# Fitting a nanobody to an acidic face of ribosomal protein eL31

How does a binder grip a surface crowded with negative charge? This site on the large ribosomal subunit protein eL31 of Halobacterium salinarum is rich in aspartate and glutamate, interspersed with phenylalanines and a few arginines. Carboxylates are comfortable in water, so a binder that covers them has to compensate for the water they lose.

The target sequence: MSASEFDDRFVTVPLRDVTKVPSHERAGEAMNIIRQHLAKQFAVDEDAVRLDPSINDAVWSEGNNNPPRKLRVHAGSFAEDGETVVEADYEG

The starting nanobody, 116 residues long: EVQLVESGGGLVQPGRSLTLSCAASGFTIYNKLMGWYRQAPGKQRELVAAIRLGTTSYADSVKGRFTISRDNAKNSIYLQMNSLRPEDTALYYCAADDYRVDRDYWGQGTQVTVSS

Modelled complex:
């Protein structure tokens, strides 16, 4: 694409802070941490971050209390109706 | 080998609709930045619409009239063009950006002509 406004990249999100919640809440907390990290990384509000189901699948792949210690996601910003949106997915 | 093949262009009267299709082979499109560009004679190529995952973007001149969509099972994107105007006359190209190899891919184009 000729426009430089599309800023796709890999982002590694550290997930070690999930250990600060009870083990049965850790996969859900991992999703929160990913959203928060990407919001900071791309300078947007958390509600502008859209996570593809593949990220959820990766976080929950070993159950609610065993998310990975970090997750490398593919993410990019996108202009939608004049607002910046961040979309992320997981490919491994 | 990566190929993008457009189809669905033609001659239509103003106010009518057309659907363009772009079938991709040689790579999976679902998380790629895909788009439709157009080039009219004597003008520069312009982005018409783009799609990545669940997010779409449109040129101001086509907002509300054109809709881009993706069918992952068919590895294809589409452009639904409604309320066509003579100024939409152009050669329409399908394009893909593969950030992993830092390479753009282009189709051969499909002609859309809007005339009485």
């Amino acid at each position: 694409m000729s426009a430089s406004e599309f800023d796709d990249r890999f982002v590694t999100v550290p997930l070690r802070d999930v250990t600060k919640v009870p083990s049965h809440e850790r996969a859900g907390e991992a999703m929160n941490i990913i959203r928060q990290h990407l919001a900071k990384q791309f300078a947007v509000d958390e509600d502008a971050v859209r996570l593809d189901p593949s990220i959820n699948d990766a976080v929950w792949s070993e159950g609610n209390n065993n998310p990975p210690r970090k997750l490398r996601v593919h993410a990019g910003s996108f202009a939608e109706d004049g607002e910046t949106v961040v979309e992320a997915d997981y490919e491994g | 080998e990566v190929q993008l093949v457009e189809s669905g262009g033609g001659l239509v009267q103003p106010g009518r609709s057309l659907t363009l299709s772009c079938a991709a082979s040689g790579f999976t499109i679902y998380n790629k930045l895909m788009g439709w560009y157009r080039q009219a004679p004597g003008k520069q190529r312009e982005l018409v619409a783009a799609i990545r995952l669940g997010t779409t973007s449109y040129a101001d001149s086509v907002k509300g009239r054109f809709t881009i969509s993706r069918d992952n099972a068919k590895n294809s994107i589409y452009l639904q063009m409604n309320s066509l105007r003579p100024e939409d006359t152009a050669l329409y190209y399908c394009a893909a950006d593969d950030y992993r190899v830092d390479r753009d891919y282009w189709g051969q184009g499909t002609q859309v002509t809007v005339s009485s």

Every structure and every effect on binding described here is a computational prediction, with no measurement behind it. Residues are numbered sequentially along each chain, without an antibody numbering scheme. Each candidate makes one or more replacements in the baseline, the best binder so far. The starting design has no reliably modelled position on the target, so its contacts are unknown.

## Across the binding loops, CDR1 to CDR3

What is the net effect on binding of Arg52Tyr, which trades a positive CDR2 side chain for a neutral aromatic one? A net loss is predicted. The candidate cannot be placed with confidence either, so no contact explains the result, though giving up a positive charge is plausibly costly against so acidic a site.

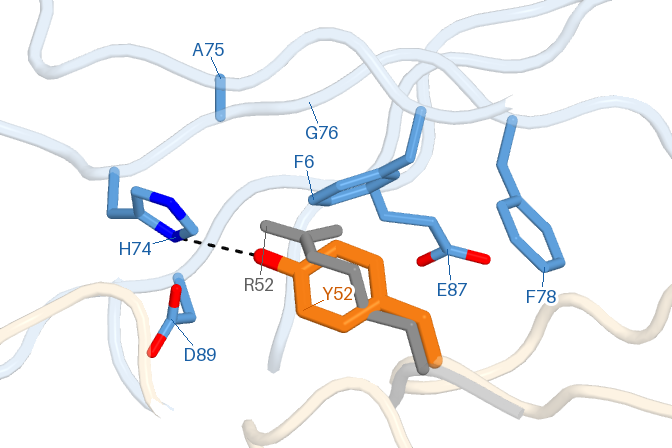
Arg52Tyr is shown with the old side chain in gray, the new one in orange and target residues, including His74, Phe78, Glu87 and Asp89, in blue. Throughout, dashed lines are the polar contacts of just the one model drawn; the text follows the consensus of the predictions, so the two can differ.

Does Gly35His + Gly54Asp, which adds side chains in CDR1 and CDR2, do anything to binding at all? Yes, it weakens predicted binding, and the pose stays uncertain. The new carboxylate might be repelled by the target, or the histidine might crowd its neighbors, but the two effects cannot be separated.

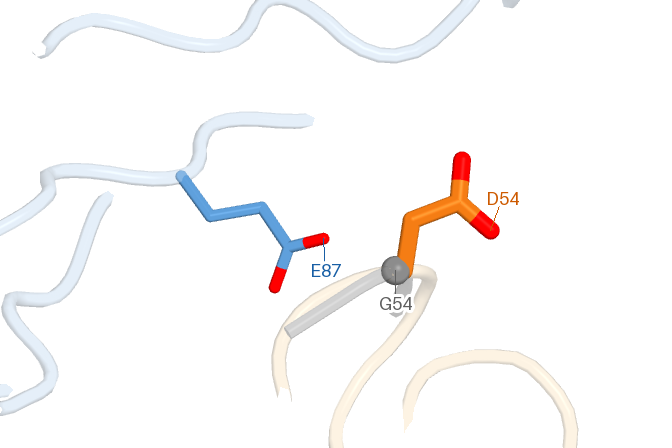
Gly54Asp is shown with the target's Glu87.

Does Ile51Glu + Arg100Tyr, which puts an acid in CDR2 and an aromatic ring in CDR3, reduce binding to the target? Yes, it is predicted to. There is no dependable pose to inspect. Both replacements make the binder more negative, which may suit this surface poorly, but neither can be blamed alone.

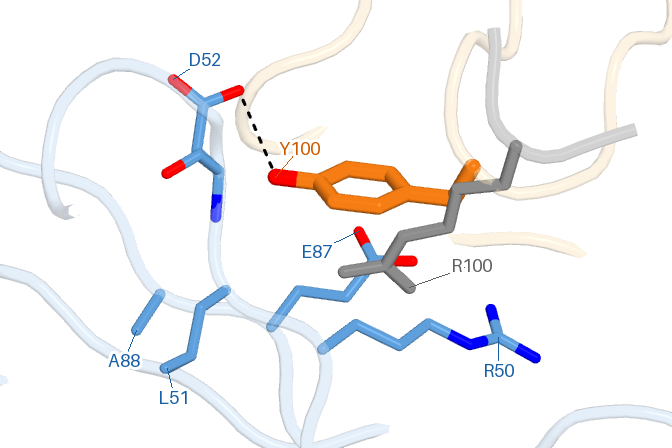
Arg100Tyr is shown with the target's Arg50, Asp52 and Glu87, the old binder laid onto the new pose.

Is the Tyr99Phe candidate, which removes a hydroxyl from CDR3, better than the baseline, worse or the same? About the same in predicted binding, so Tyr99 stays. With neither version settled on the target, this says little about what the hydroxyl could do in a formed interface.

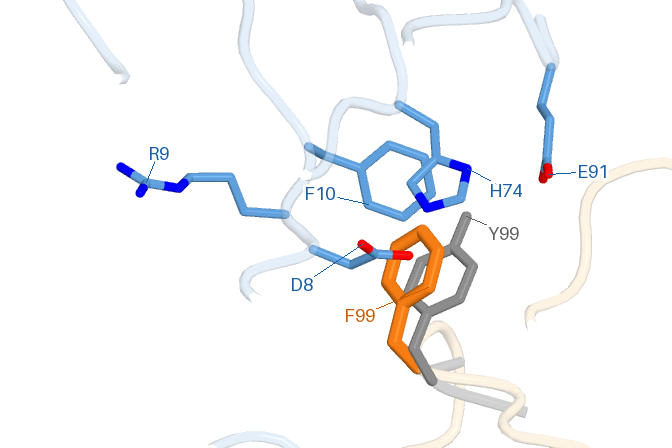
Tyr99Phe is shown with the target's Phe10, His74 and Glu91.

True or false: Ala50Ser, which adds a hydroxyl to a small CDR2 side chain, would boost affinity? False; predicted affinity goes down. The position may prefer a nonpolar group, although the modelled complex is too uncertain to show why.

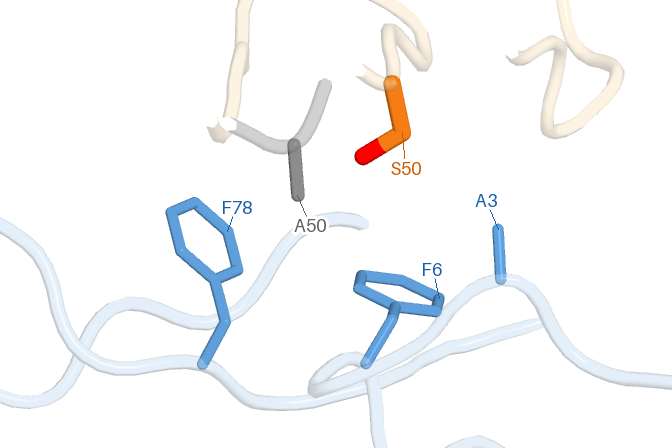
Ala50Ser is shown with the target's Ala3, Phe6 and Phe78.

What is the net effect of Thr56Tyr, which puts a much larger side chain into CDR2? Essentially none is predicted, and the binder's placement remains unresolved. The ring seems tolerated without being useful, so the starting design is still the baseline.

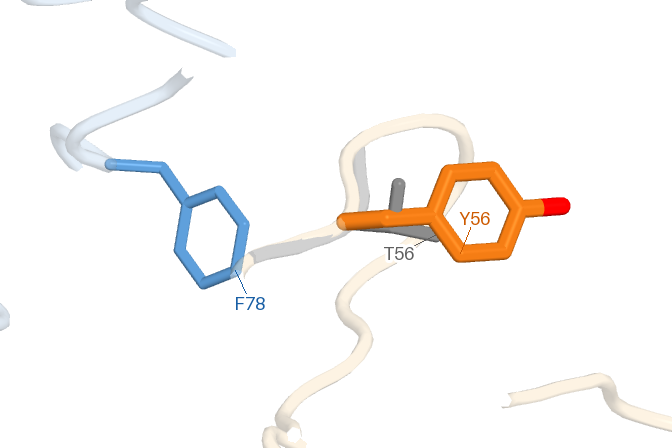
Thr56Tyr is shown with the target's Phe78.

Does Tyr30Arg + Asp104Glu, which adds a positive charge to CDR1 and lengthens an acid in CDR3, do anything to binding? Yes, it strengthens predicted binding, and the pair enters the baseline. The binder now takes a well-defined position. Its Arg30 forms a salt bridge with the target's Asp52, while its Glu104 rests against the target's Met1 and hydrogen-bonds to the backbone of Ser2. Charge pairing and longer reach could both help, but neither replacement is tested alone.

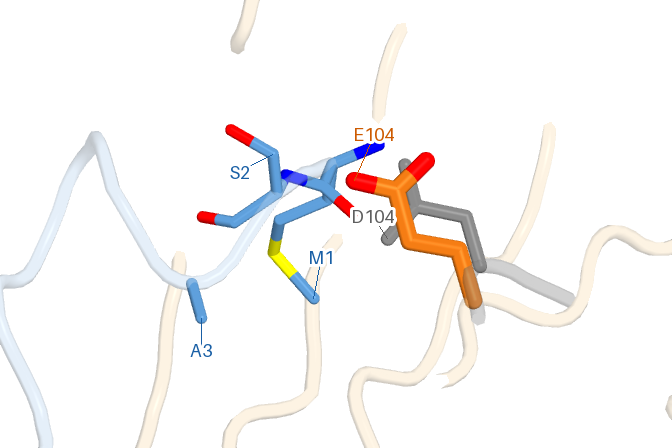
Asp104Glu is shown with the target's Met1, Ser2 and Ala3.

## Along the target's Glu87, Asp89 and Glu91

The binder's Asn31, in CDR1, lies against the target's Asp89 and hydrogen-bonds to both Asp89 and Glu91. Does Asn31His reduce binding? Yes, predicted binding falls, and the complex is no longer modelled with confidence. A likely reason is that the bulkier ring cannot reproduce the hydrogen-bond geometry of the small amide.

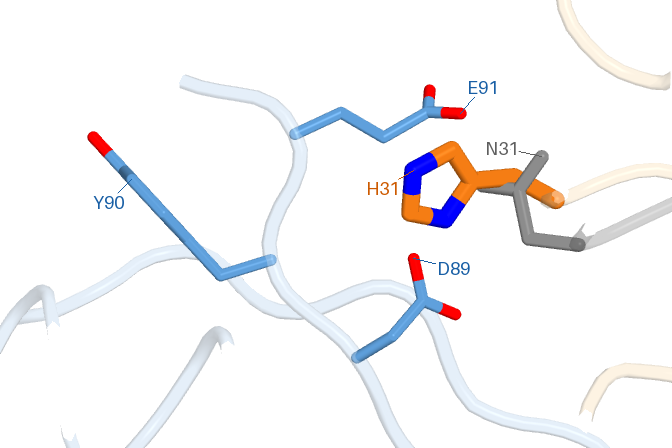
Asn31His is shown with the target's Asp89, Tyr90 and Glu91.

In CDR3, Arg100 leans on the target's Glu91 and forms a salt bridge with it. Is Arg100His better than the baseline, worse or the same? Worse, according to the prediction, and the binder's position again becomes doubtful. Histidine is shorter and mostly uncharged at neutral pH, so it probably cannot stand in for arginine in that ion pair.

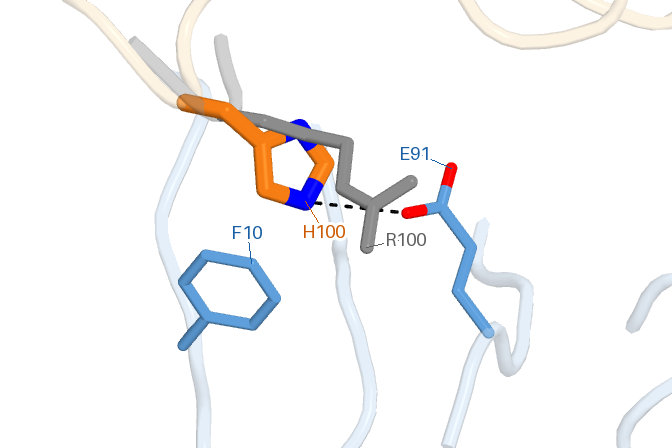
Arg100His is shown with the target's Phe10 and Glu91.

Gly54 in CDR2 hydrogen-bonds through its backbone to the target's Glu87. True or false: Gly54His would boost affinity? True; predicted affinity rises by a large margin, and His54 joins the baseline. The backbone bond persists, and the new contacts appear nearby, where the binder's Arg52 now presses against the target's His74 and hydrogen-bonds to its backbone. The benefit may be indirect, with histidine favoring a loop shape that positions Arg52. Simply replacing a flexible glycine may not suffice, since the earlier candidate with aspartate here fares worse, although it also carries a second replacement.

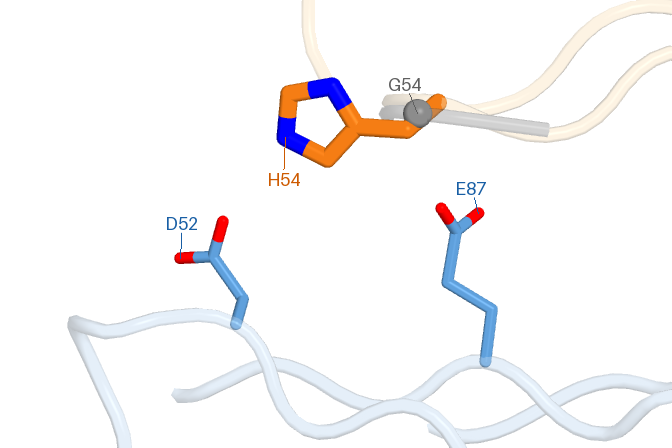
Gly54His is shown with the target's Asp52 and Glu87.

What is the net effect of Asn31Lys, which puts a positive charge in place of the amide bonded to the target's Asp89 and Glu91? A large net loss in predicted binding. Lys31 does form a salt bridge with Asp89, but the amide's hydrogen bonds are gone, as is the bridge from the binder's Arg30 to the target's Asp52. Together with Asn31His, this suggests that a compact fit matters more here than complementary charge.

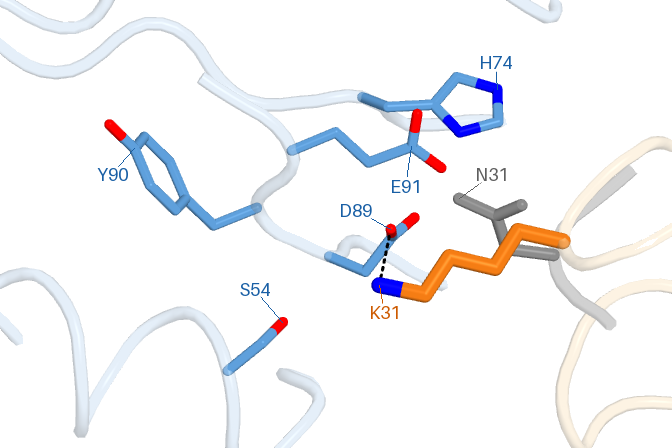
Asn31Lys is shown with the target's His74, Asp89 and Glu91.

In this baseline, the binder's Arg100 still pairs with the target's Glu91 but also sits near the target's Arg72, a like charge. Does Arg100Asn do anything to binding? Yes, it is predicted to weaken it. Asn100 escapes the like-charge encounter and reaches Glu91 with only a hydrogen bond. The salt bridge apparently is worth more than the repulsion costs, which agrees with the histidine result.

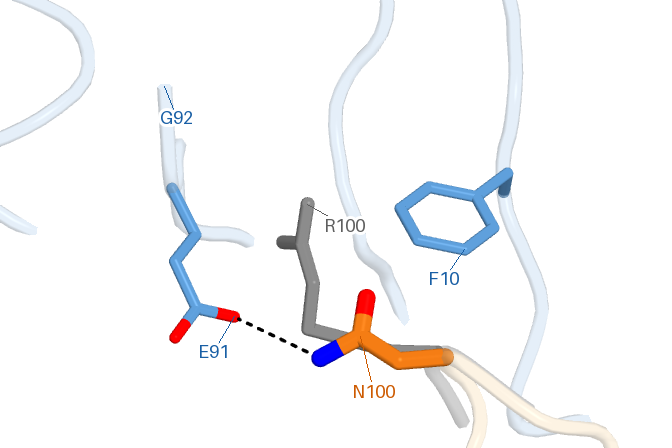
Arg100Asn is shown with the target's Phe10, Glu91 and Gly92.

## Around the target's Phe78 and Phe10

Thr55 in CDR2 touches the target's Phe78 and hydrogen-bonds to Glu87 through both backbone and side chain. Does Thr55His reduce binding? Yes, predicted binding drops sharply. His55 contacts the target's Phe78, Glu80 and Val85 and hydrogen-bonds to Glu80, but its bonds to Glu87 are absent. Elsewhere, the binder's Leu33 and Leu47 part from the target's Phe78 and Phe6, respectively, and Arg52 loses its bond to the target's His74 backbone. The ring seems to win local contacts by unseating the wider interface.

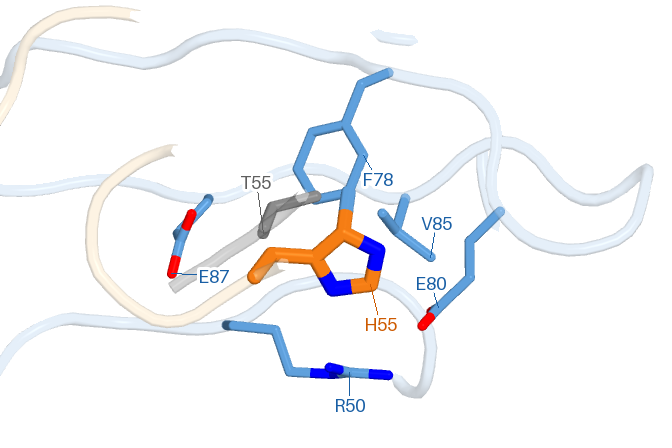
Thr55His is shown with the target's Phe78, Glu80, Val85 and Glu87.

Is Thr55Arg, which replaces that same threonine beside the target's Phe78 and Glu87 with a long cation, better, worse or the same? Far worse in predicted binding. Arg55 forms salt bridges with the target's Asp8 and Glu87 and lies against Phe6 and Phe78, and the binder's Asn31, Leu47 and His54 pick up contacts too. Yet the same Leu33, Leu47 and Arg52 interactions vanish as with histidine. The shared pattern suggests that a large side chain does not fit here, however attractive its own contacts look.

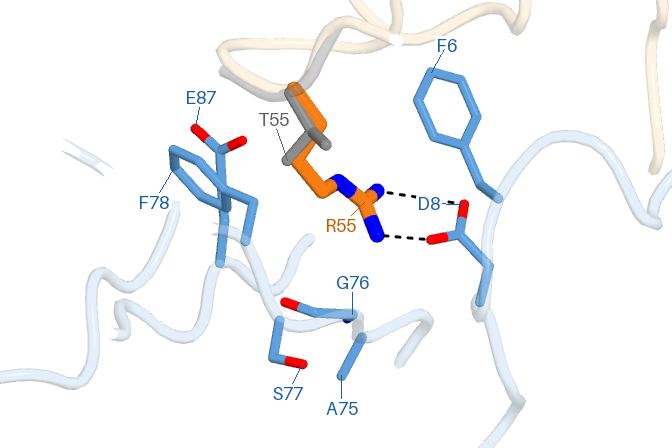
Thr55Arg is shown with the target's Phe6, Asp8, Phe78 and Glu87, the old binder laid onto the new pose.

Tyr99 in CDR3 sits against the target's Phe10 and His74 and hydrogen-bonds to Glu91. True or false: Tyr99Trp would boost affinity? False; computed affinity goes down. Trp99 keeps both ring contacts, extends to the target's Asp8 and Arg9, and hydrogen-bonds to His74 instead of Glu91. The binder's Arg30 and Asn31 also gain contacts. However, its Leu47 and Ala50 lift off the target's Phe6, and Arg52 again loses its bond to the His74 backbone. As at position 55, extra bulk probably shifts the binder away from more valuable interactions.

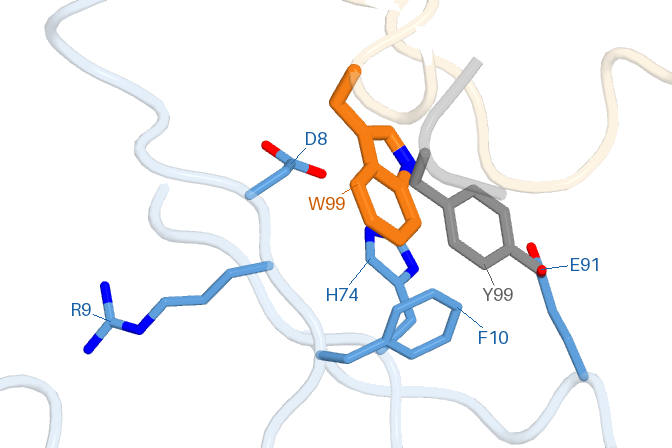
Tyr99Trp is shown with the target's Asp8, Arg9, Phe10, His74 and Glu91.

## At the target's N-terminus

Asp97 in CDR3 touches the target's Met1 and hydrogen-bonds to the backbone of Ala3. What is the net effect of Asp97His? A net gain in predicted binding, so the replacement is kept. His97 nestles against the target's Ala3 and Asp8 and hydrogen-bonds to Asp8. Exchanging a negative charge for a hydrogen-bond donor near that acid is the likely benefit. The gain comes even though the binder gives up Arg30's bridge to Asp52, Leu53's contact with Glu87 and a bond from Glu104 to the Met1 backbone.

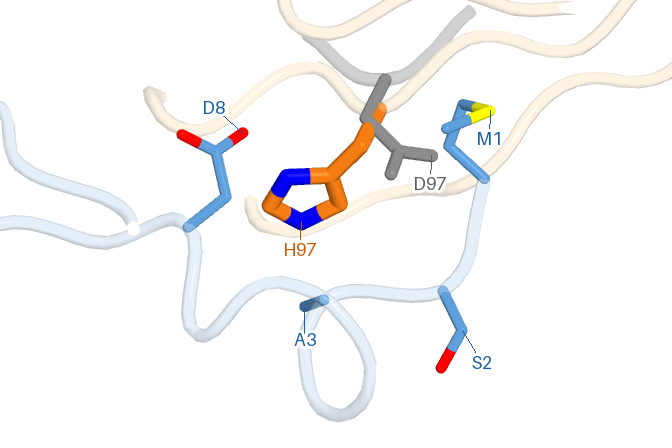
Asp97His is shown with the target's Met1, Ser2, Ala3 and Asp8.

## The whole interface

The best design overall carries Tyr30Arg + Gly54His + Asp97His + Asp104Glu. It is predicted to bind far better than the starting nanobody, with a confidently modelled interface.

Its sequence: EVQLVESGGGLVQPGRSLTLSCAASGFTIRNKLMGWYRQAPGKQRELVAAIRLHTTSYADSVKGRFTISRDNAKNSIYLQMNSLRPEDTALYYCAAHDYRVDREYWGQGTQVTVSS

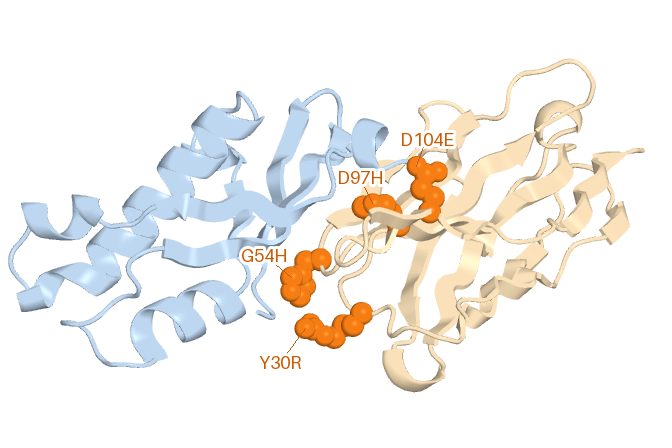
The whole complex is shown with the target in pale blue, the binder in pale orange and the side chains that differ from the start as orange spheres.

What does this target want from a binder? The predictions favor a CDR2 built around Arg52, which in the final model forms salt bridges with the target's Asp8, Glu87 and Asp89 and hydrogen-bonds to His74. Beside it they favor His54, now also bonded to the target's Asp52, and a small, hydroxyl-bearing Thr55 facing Glu87.

Around that center, they favor donors sized to the target's acids: the binder's Asn31 for Asp89, His97 for Asp8 and Tyr99 for Glu91. Arginine is preferred to the alternatives tried at position 100, although it ends up against the target's Phe10 without its earlier salt bridge. Arg30 and Glu104 are supported only as a pair. On the nonpolar side, the binder's Leu33, Leu47 and Ala50 cover the target's Phe6, and Leu33 also meets Phe78.

The predictions disfavor extra bulk at binder positions 31, 55 and 99, the loss of arginine at 52 or 100 and, less certainly, added acids in CDR2. Even on this acidic surface, they favor preserving the leucine-to-phenylalanine packing and Arg52's hold on the His74 backbone over adding a salt bridge that disturbs them.